Target, very-long-chain (3R)-3-hydroxyacyl-CoA dehydratase from Pentapetalae: MPPPSNLYLFGYNSLQAFGWAIAIFRILSNFISTGSFYGGYASAGDLICLLQSVAFLEVIHGAIGLVPSGVVLPLMQWGGRTHFLLAIVRQIDEVQELPAVFITFLAWSLSEVHCIYCALSRGVVYW

Starting design, a 63-residue minibinder: MLHLMAITLEAEQEVADRAEAVLDEFEEAMGHDDDPRRRRRIRFLRFAVSFFLPYLRFQLSLL

Computed backbone of the complex, before any changes:
Amino acid sequence: MPPPSNLYLFGYNSLQAFGWAIAIFRILSNFISTGSFYGGYASAGDLICLLQSVAFLEVIHGAIGLVPSGVVLPLMQWGGRTHFLLAIVRQIDEVQELPAVFITFLAWSLSEVHCIYCALSRGVVYW
Amino acid sequence: MLHLMAITLEAEQEVADRAEAVLDEFEEAMGHDDDPRRRRRIRFLRFAVSFFLPYLRFQLSLL
């Protein structure tokens, strides 16, 4: 029988994977529909802001020892992505629809889905 | 996975460089206007971009 912390981590990771998968769907759907990178931030920017903000819980998970990540590296990773997203891209409308923003969103989303898929397929949650 | 990280960091740097250029354009357009709220906002955004660019360069150097 898995401990309650493994059930919590499974639920958290599943919700994050679902959210990032929706983000992938939105940005690719917009790209296919319009034939352009324009609209990538408009279609998924608020969702990605929410997912990235909630991802601060991963820093807390490391800090309390729920996962073996430590605190410093997760905090730097979360801080860098959140600063880029909330302090720069969200604040400066003129850069929101650049192709580089689309590439960044797609790469972040694929990385999150890939990492969670790997954790689930290794059975980490089913200990 | 390292290739995806490098692509992402380069894309983030491109966005930050463009944001700096946009802020330069805004400051030139404001050269004769005296709107203190807008000026404070542009200063804050320039600080945010200026802080982030060295952080990105450091991360790129680790790859």
């Amino acid at each position: 029988m898995p401990p309650p912390s493994n059930l919590y981590l499974f639920g958290y990771n599943s919700l994050q994977a679902f959210g990032w998968a929706i983000a992938i769907f939105r940005i690719l759907s917009n790209f296919i529909s319009t034939g352009s990178f324009y609209g990538g931030y408009a279609s998924a920017g608020d969702l990605i802001c929410l997912l990235q903000s909630v991802a601060f819980l991963e820093v807390i998970h490391g800090a309390i020892g729920l996962v073996p990540s430590g605190v410093v590296l997760p905090l730097m990773q979360w801080g860098g992505r959140t600063h880029f997203l909330l302090a720069i891209v969200r604040q400066i409308d003129e850069v929101q629809e650049l192709p580089a923003v689309f590439i960044t969103f797609l790469a972040w989303s694929l990385s999150e889905v890939h990492c969670i898929y790997c954790a689930l397929s290794r059975g980490v949650v089913y200990w | 996975m390292l290739h995806l990280m490098a692509i992402t960091l380069e894309a983030e740097q491109e966005v930050a460089d463009r944001a700096e250029a946009v802020l330069d354009e805004f400051e030139e357009a404001m050269g004769h206007d005296d709107d203190p709220r807008r000026r404070r906002r542009i200063r804050f955004l320039r600080f945010a971009v200026s802080f982030f660019l060295p952080y990105l360069r450091f991360q790129l150097s680790l790859l």

The site was a largely helical, hydrophobic surface between target residues Met76 and Cys115. The binder's first helix lay along Ala107, Ala100, Val95 and Glu94, and its second along Gln91, Ile88, His83 and Gly80. All structures and outcomes here were computed, with each effect judged from a predicted interface and nothing measured in a lab.

The first step put leucine in place of the binder's Val15 and isoleucine in place of Ala19, for a large predicted loss. Val15 had nestled among the target's Phe84, Val95, Ala100 and Val101, while Ala19 grazed Ile88, Ile92 and Val95. The variant could not be placed reliably, perhaps because two enlarged side chains crowded this patch.

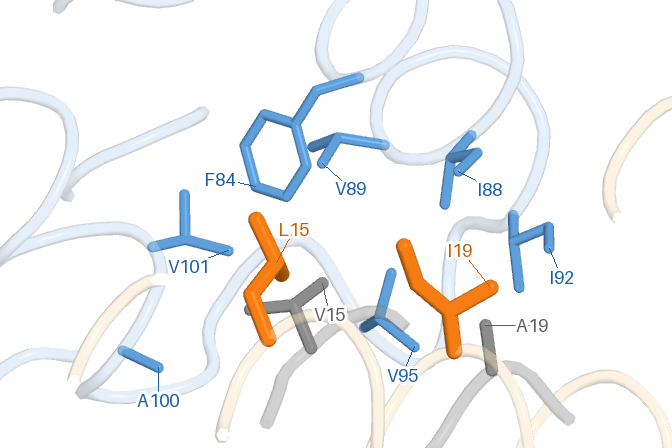
Leucine at 15 and isoleucine at 19, overlaid on the earlier pose near Phe84, Ile88 and Val95, with old side chains gray, new ones orange and target residues blue. The close-ups each come from a single predicted structure, whose polar contacts are dashed; a bond that most other predictions lack is treated as absent in the text.

With phenylalanine in place of Leu4 and tryptophan in place of Arg41, the design was predicted to bind worse. Leu4 had rested on the target's Ala107, and Arg41 had hydrogen-bonded to its Gln91. The new arrangement was uncertain, and either aromatic ring could have been responsible.

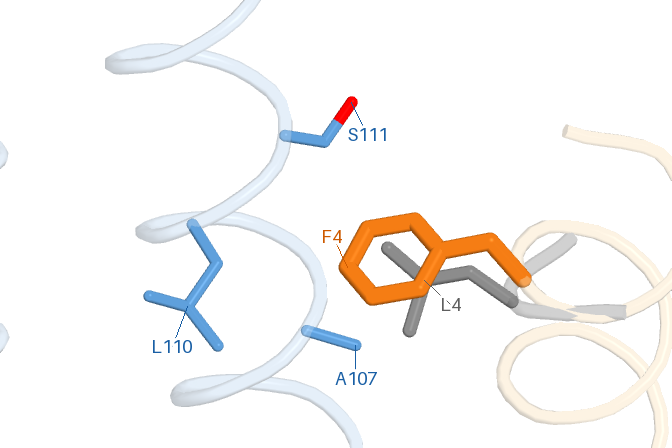
Phenylalanine in place of Leu4, beside target Ala107, Leu110 and Ser111.

Phenylalanine in place of Val15, together with tyrosine in place of Phe52, was predicted to weaken binding. Both original side chains had touched the target's Phe84, and Phe52 also covered Gly80, His83 and Ile88. No dependable pose emerged, so crowding at this shared surface was only a possible cause.

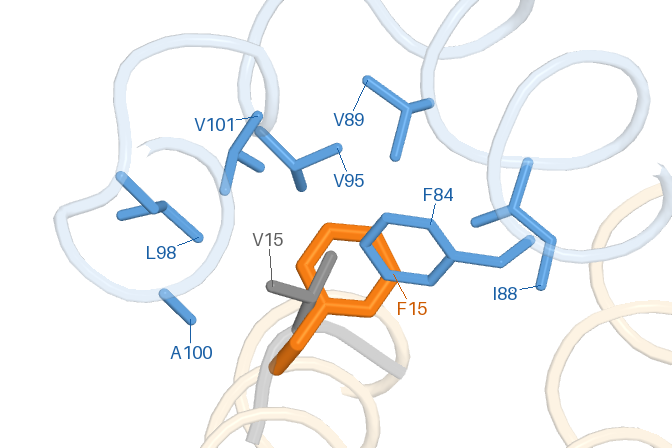
Phenylalanine in place of Val15, among target Phe84, Val95 and Val101.

Arginine in place of Met1 lowered predicted affinity. The methionine, at the binder's tip, had only brushed the target's Ser111, His114 and Cys115. Such light contacts did not explain the loss, and the variant's position was unresolved.

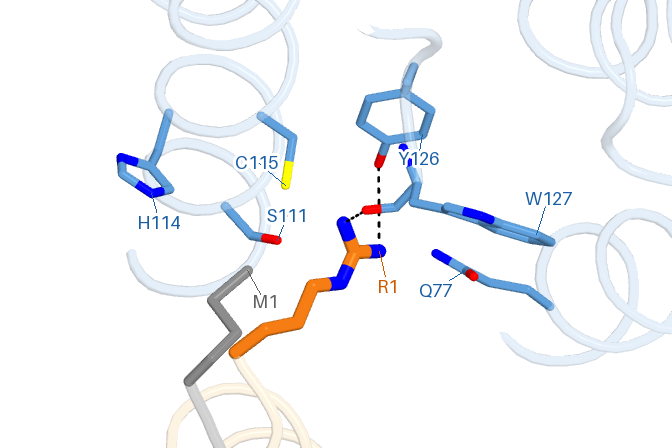
Arginine in place of Met1, near target Ser111, His114 and Cys115.

The next step combined arginine in place of Leu23 with tyrosine in place of Phe52 and was predicted to be deleterious. Leu23 had lain against the target's Ile92, an unlikely partner for a charged group. With the pose in doubt and position 52 also changed, the cause remained open.

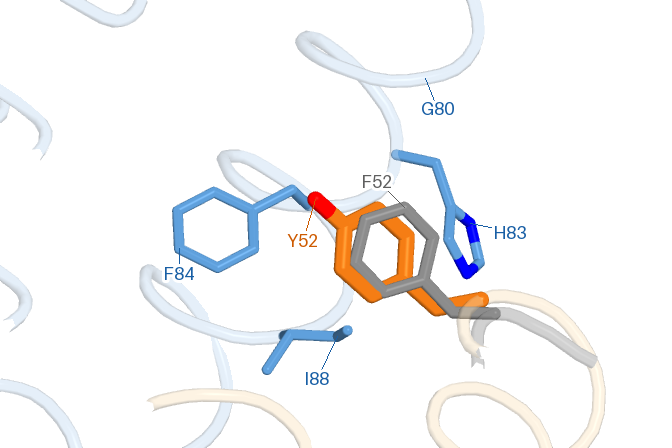
Tyrosine in place of Phe52, beside target Gly80, His83, Phe84 and Ile88.

Phenylalanine in place of Leu23, on its own, gave a predicted loss. It kept a hydrophobic side chain at the position facing the target's Ile92, yet yielded no trustworthy pose. Leucine's size and shape probably mattered as well as its nonpolar character.

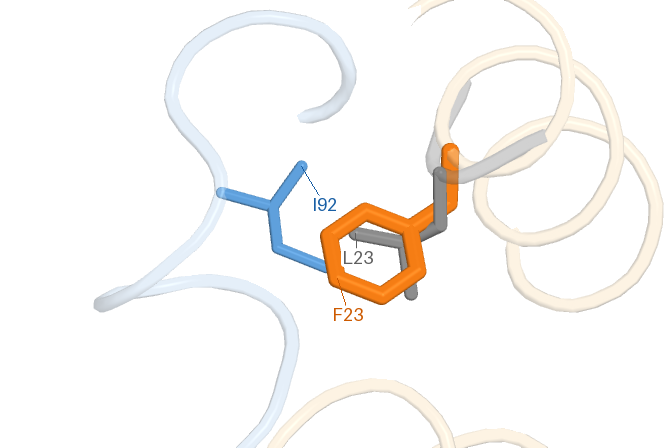
Phenylalanine in place of Leu23, overlaid on the earlier pose beside target Ile92.

Leucine in place of Phe26 plus phenylalanine in place of Tyr55 was predicted to be neutral. Leu26 scarcely reached the target's Glu94, where the ring had rested. Phe55 lacked tyrosine's hydrogen bond to the backbone of target Met76 but packed against Met76 and Gly80. Neither lost contact seemed essential, although the effects could have canceled. The starting design remained the best design so far.

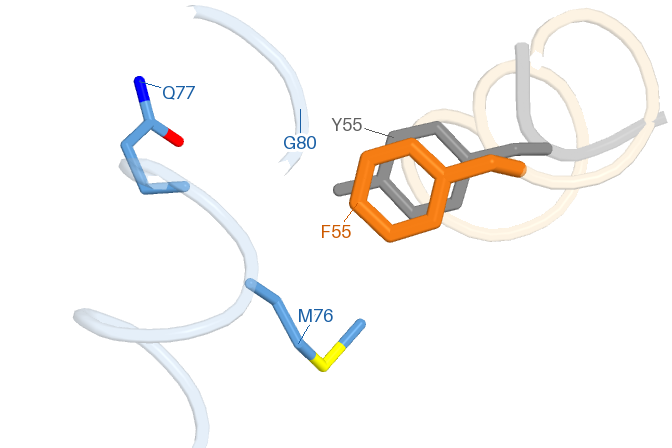
Phenylalanine in place of Tyr55, near target Met76, Gln77 and Gly80.

Alanine in place of Thr8 and glycine in place of Phe47 brought a large predicted gain. Position 8 only skimmed the target's Thr104, Ala107 and Trp108 before and after, and position 47 made no consistent contact in either form. The new packing appeared elsewhere, with binder Met1 against Ser111 and Cys115, and binder Leu4 against Leu110. The start of the first helix may have settled closer, though neither substitution could be credited alone. Both were carried forward in the new best design so far.

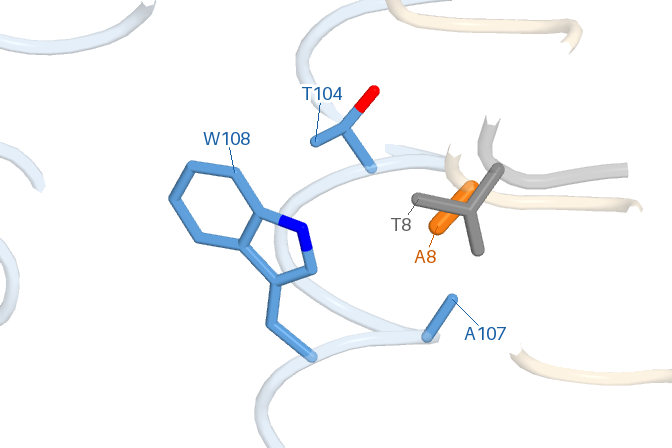
Alanine in place of Thr8, facing target Thr104, Ala107 and Trp108.

Predicted affinity fell sharply with proline in place of Ala19. The alanine had made little contact with the target's Ile88, Ile92 and Val95, but it sat within the first helix, where proline cannot donate a backbone hydrogen bond. A distorted helix could explain why the variant found no clear position.

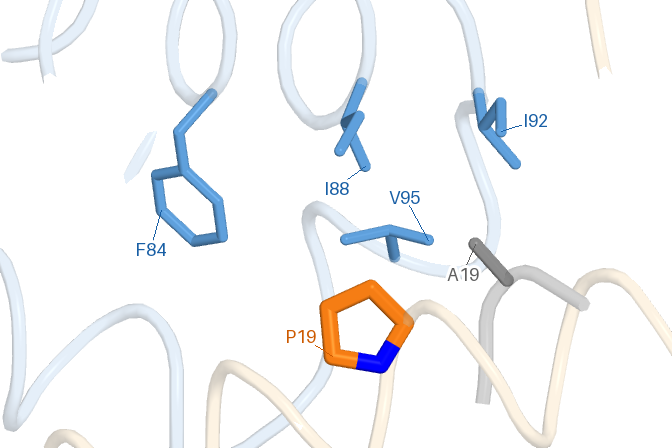
Proline in place of Ala19, near target Ile88, Ile92 and Val95.

Tryptophan in place of Val15, paired with valine in place of Tyr55, was predicted to bind much worse. The largest side chain now had to fit where valine had met four target residues, while position 55 lost the ring that lay on target Gly80. Either might have contributed, and the modelled complex was too uncertain to tell.

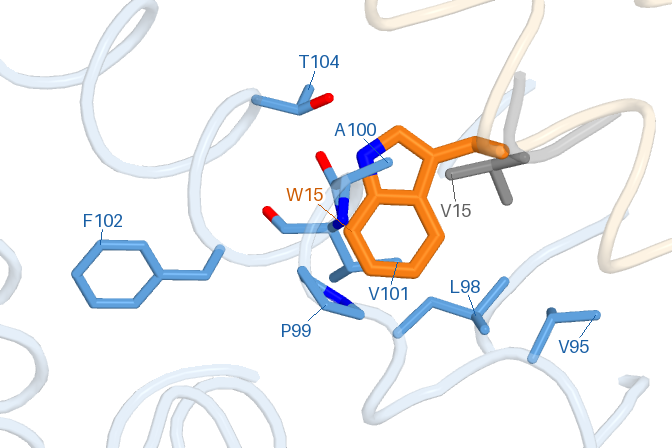
Tryptophan in place of Val15, overlaid on the earlier pose near target Val95, Ala100 and Val101.

Asparagine in place of Arg41 was predicted to weaken binding greatly. Arginine had hydrogen-bonded to both the side chain and the backbone of the target's Gln91, whereas asparagine held no lasting contact. Being polar was apparently not enough without arginine's reach and multiple donor groups.

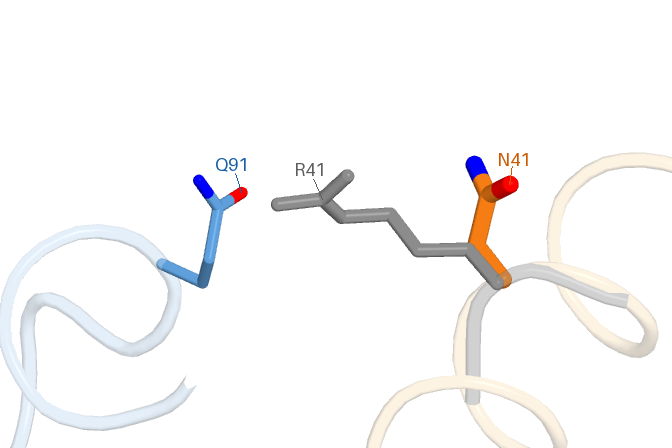
Asparagine in place of Arg41, opposite target Gln91.

A large predicted loss followed from phenylalanine in place of Val15 with valine in place of Phe52. This exchanged a small and a large side chain around the target's Phe84, and left the pose undetermined. Preserving their total volume evidently did not preserve the fit.

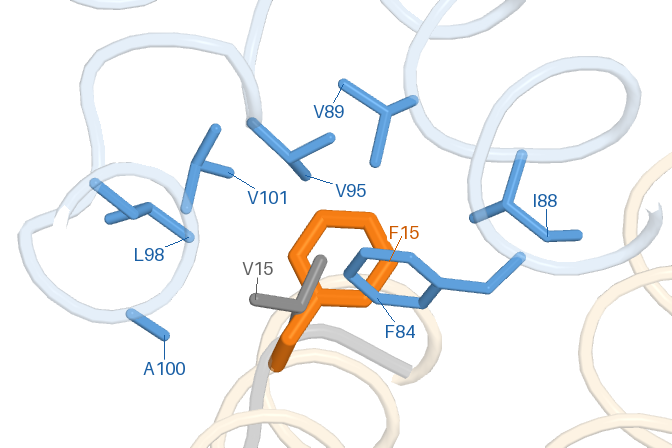
Phenylalanine in place of Val15, near target Phe84, Ile88 and Val95.

Threonine in place of Leu4 and valine in place of Ala48 were together predicted to be strongly deleterious. Leu4 had covered the target's Ala107 and Leu110, and the backbone of Ala48 had hydrogen-bonded to its His83. No reliable contacts could be read afterward. Both new residues branch at the beta carbon, which may have suited the helices poorly.

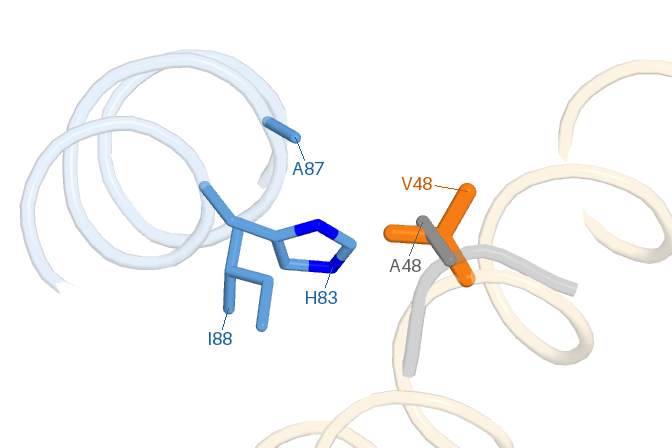
Valine in place of Ala48, beside target His83, Ala87 and Ile88.

With glutamine in place of Glu12 and lysine in place of Phe26, predicted affinity rose. Gln12 kept the packing against the target's Phe84, Thr104 and Trp108 but lost glutamate's hydrogen bond to Trp108. Lys26 formed a salt bridge with target Glu94, where phenylalanine had merely rested. Binder Ala11 and Leu45 lost their packing on Thr104 and Ile92, respectively. The charge pair may have helped, as may removing a charge from a mostly nonpolar patch. This variant became the best design so far, carrying both substitutions forward.

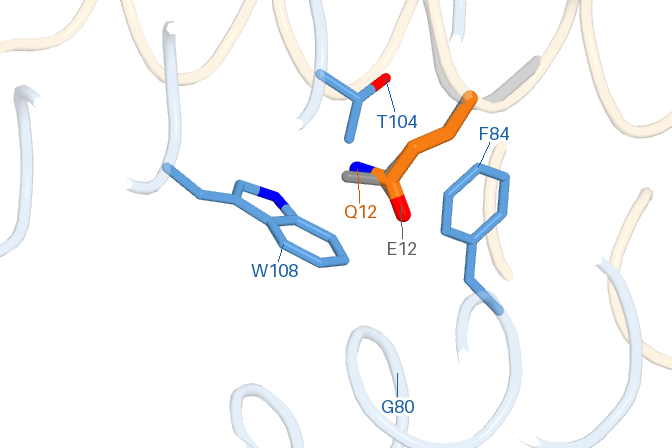
Glutamine in place of Glu12, against target Phe84, Thr104 and Trp108.

Phenylalanine in place of Leu4 with alanine in place of Val15 produced a large predicted loss. Phe4 made only glancing contact with the target's Ala107 and Ser111, and Ala15 retained just Phe84 of valine's four partners. Binder Met1 also came away from His114, and Arg18 from Val95, suggesting that the first helix had loosened along its length.

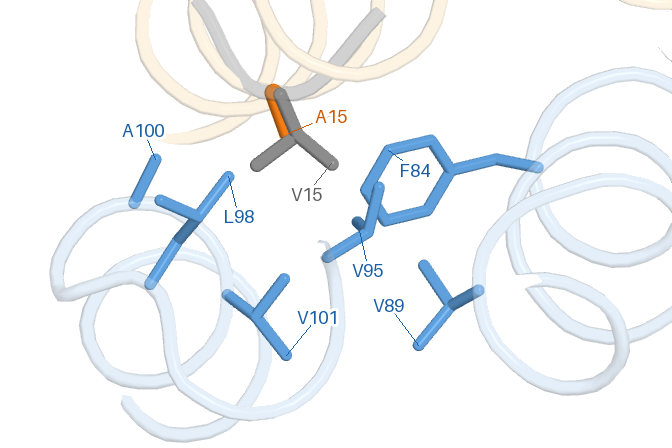
Alanine in place of Val15, among target Phe84, Val95, Ala100 and Val101.

The design with tyrosine in place of Met1 and glutamine in place of Arg41 was predicted to bind far worse. Met1 had been packing against the target's Ser111 and His114, and Arg41 bonding to Gln91. The resulting pose was unclear, but the earlier asparagine result made the loss of arginine a plausible contributor.

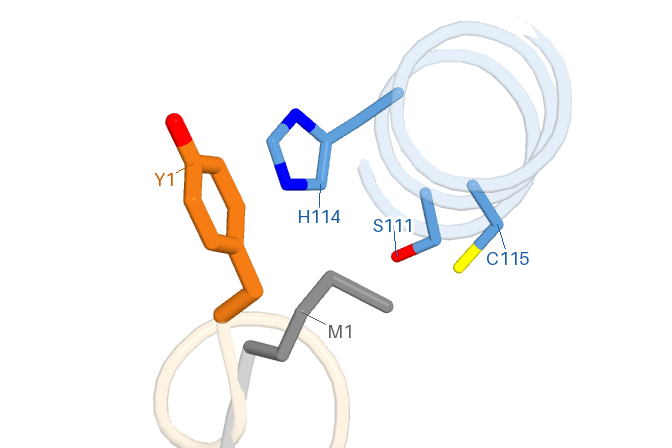
Tyrosine in place of Met1, near target Ser111, His114 and Cys115.

Methionine in place of Gln12 and isoleucine in place of Val15 were predicted to weaken binding. Each touched the same target residues as its predecessor, including the shared Phe84, so the contacts did not account for the decline.

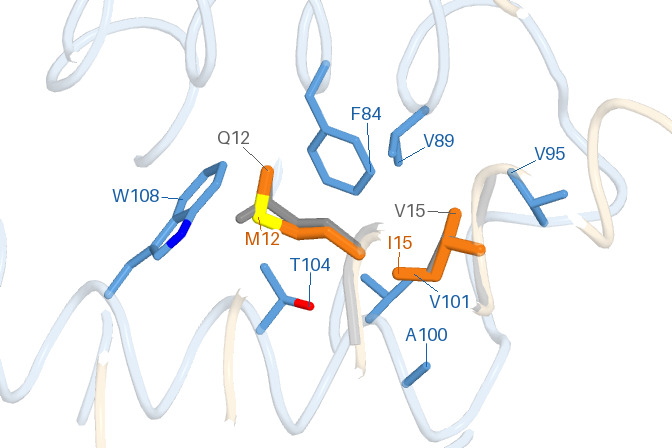
Methionine at 12 and isoleucine at 15, near target Phe84, Val101 and Trp108.

Glutamine in place of Phe52 was predicted to be beneficial. The ring had packed against the target's Gly80, His83, Phe84 and Ile88. Glutamine still lay against Phe84 and Ile88, and added hydrogen bonds to His83 and to the backbones of Gly80 and Phe84. Its amide, which can both donate and accept, probably suited these polar groups well enough to outweigh the contacts that binder Ala48 and Phe51 lost with His83. The substitution was kept.

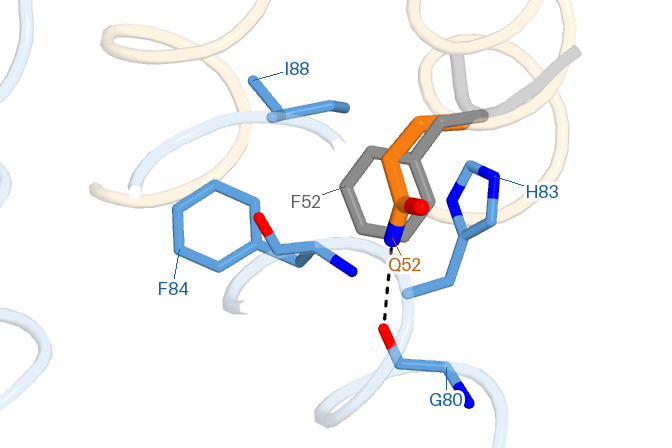
Glutamine in place of Phe52, beside target Gly80, His83, Phe84 and Ile88.

The best design overall carried Ala8, Gln12, Lys26, Gly47 and Gln52. It had a confidently modelled interface and was predicted to bind much better than the start.

Final design: MLHLMAIALEAQQEVADRAEAVLDEKEEAMGHDDDPRRRRRIRFLRGAVSFQLPYLRFQLSLL

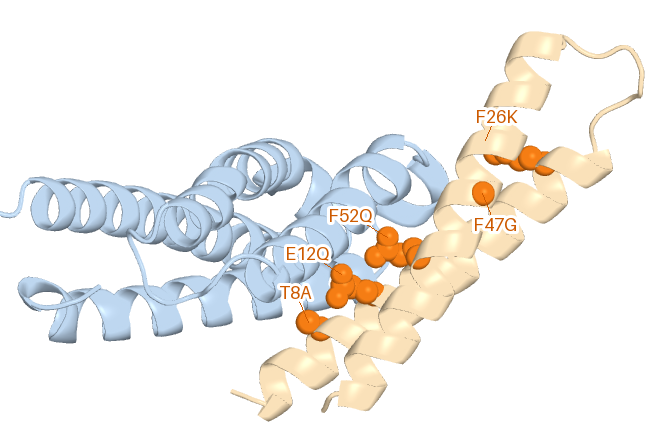
The final complex, with the target pale blue, the binder pale orange and side chains that differ from the start as orange spheres.

For this target, the predictions favored closely fitted hydrophobic side chains on the binder's first helix: valine at 15 among Phe84, Val95, Ala100 and Val101, leucine at 4 on Ala107 and Leu110, leucine at 23 on Ile92, and methionine at 1. Every variant altering Val15 lost ground, whether larger or smaller, though each also carried a second substitution.

They also favored polar side chains long enough to reach a specific target partner: arginine at 41 for Gln91, glutamine at 52 for His83 and the nearby backbone, and lysine at 26 for Glu94. Support for Lys26 came only jointly with Gln12, and for Ala8 only jointly with Gly47. Position 55 appeared to accept either tyrosine or phenylalanine. The predictions argued against proline at 19, a shorter side chain at 41, arginine at 1, and aromatic rings in place of the fitted leucines and valine.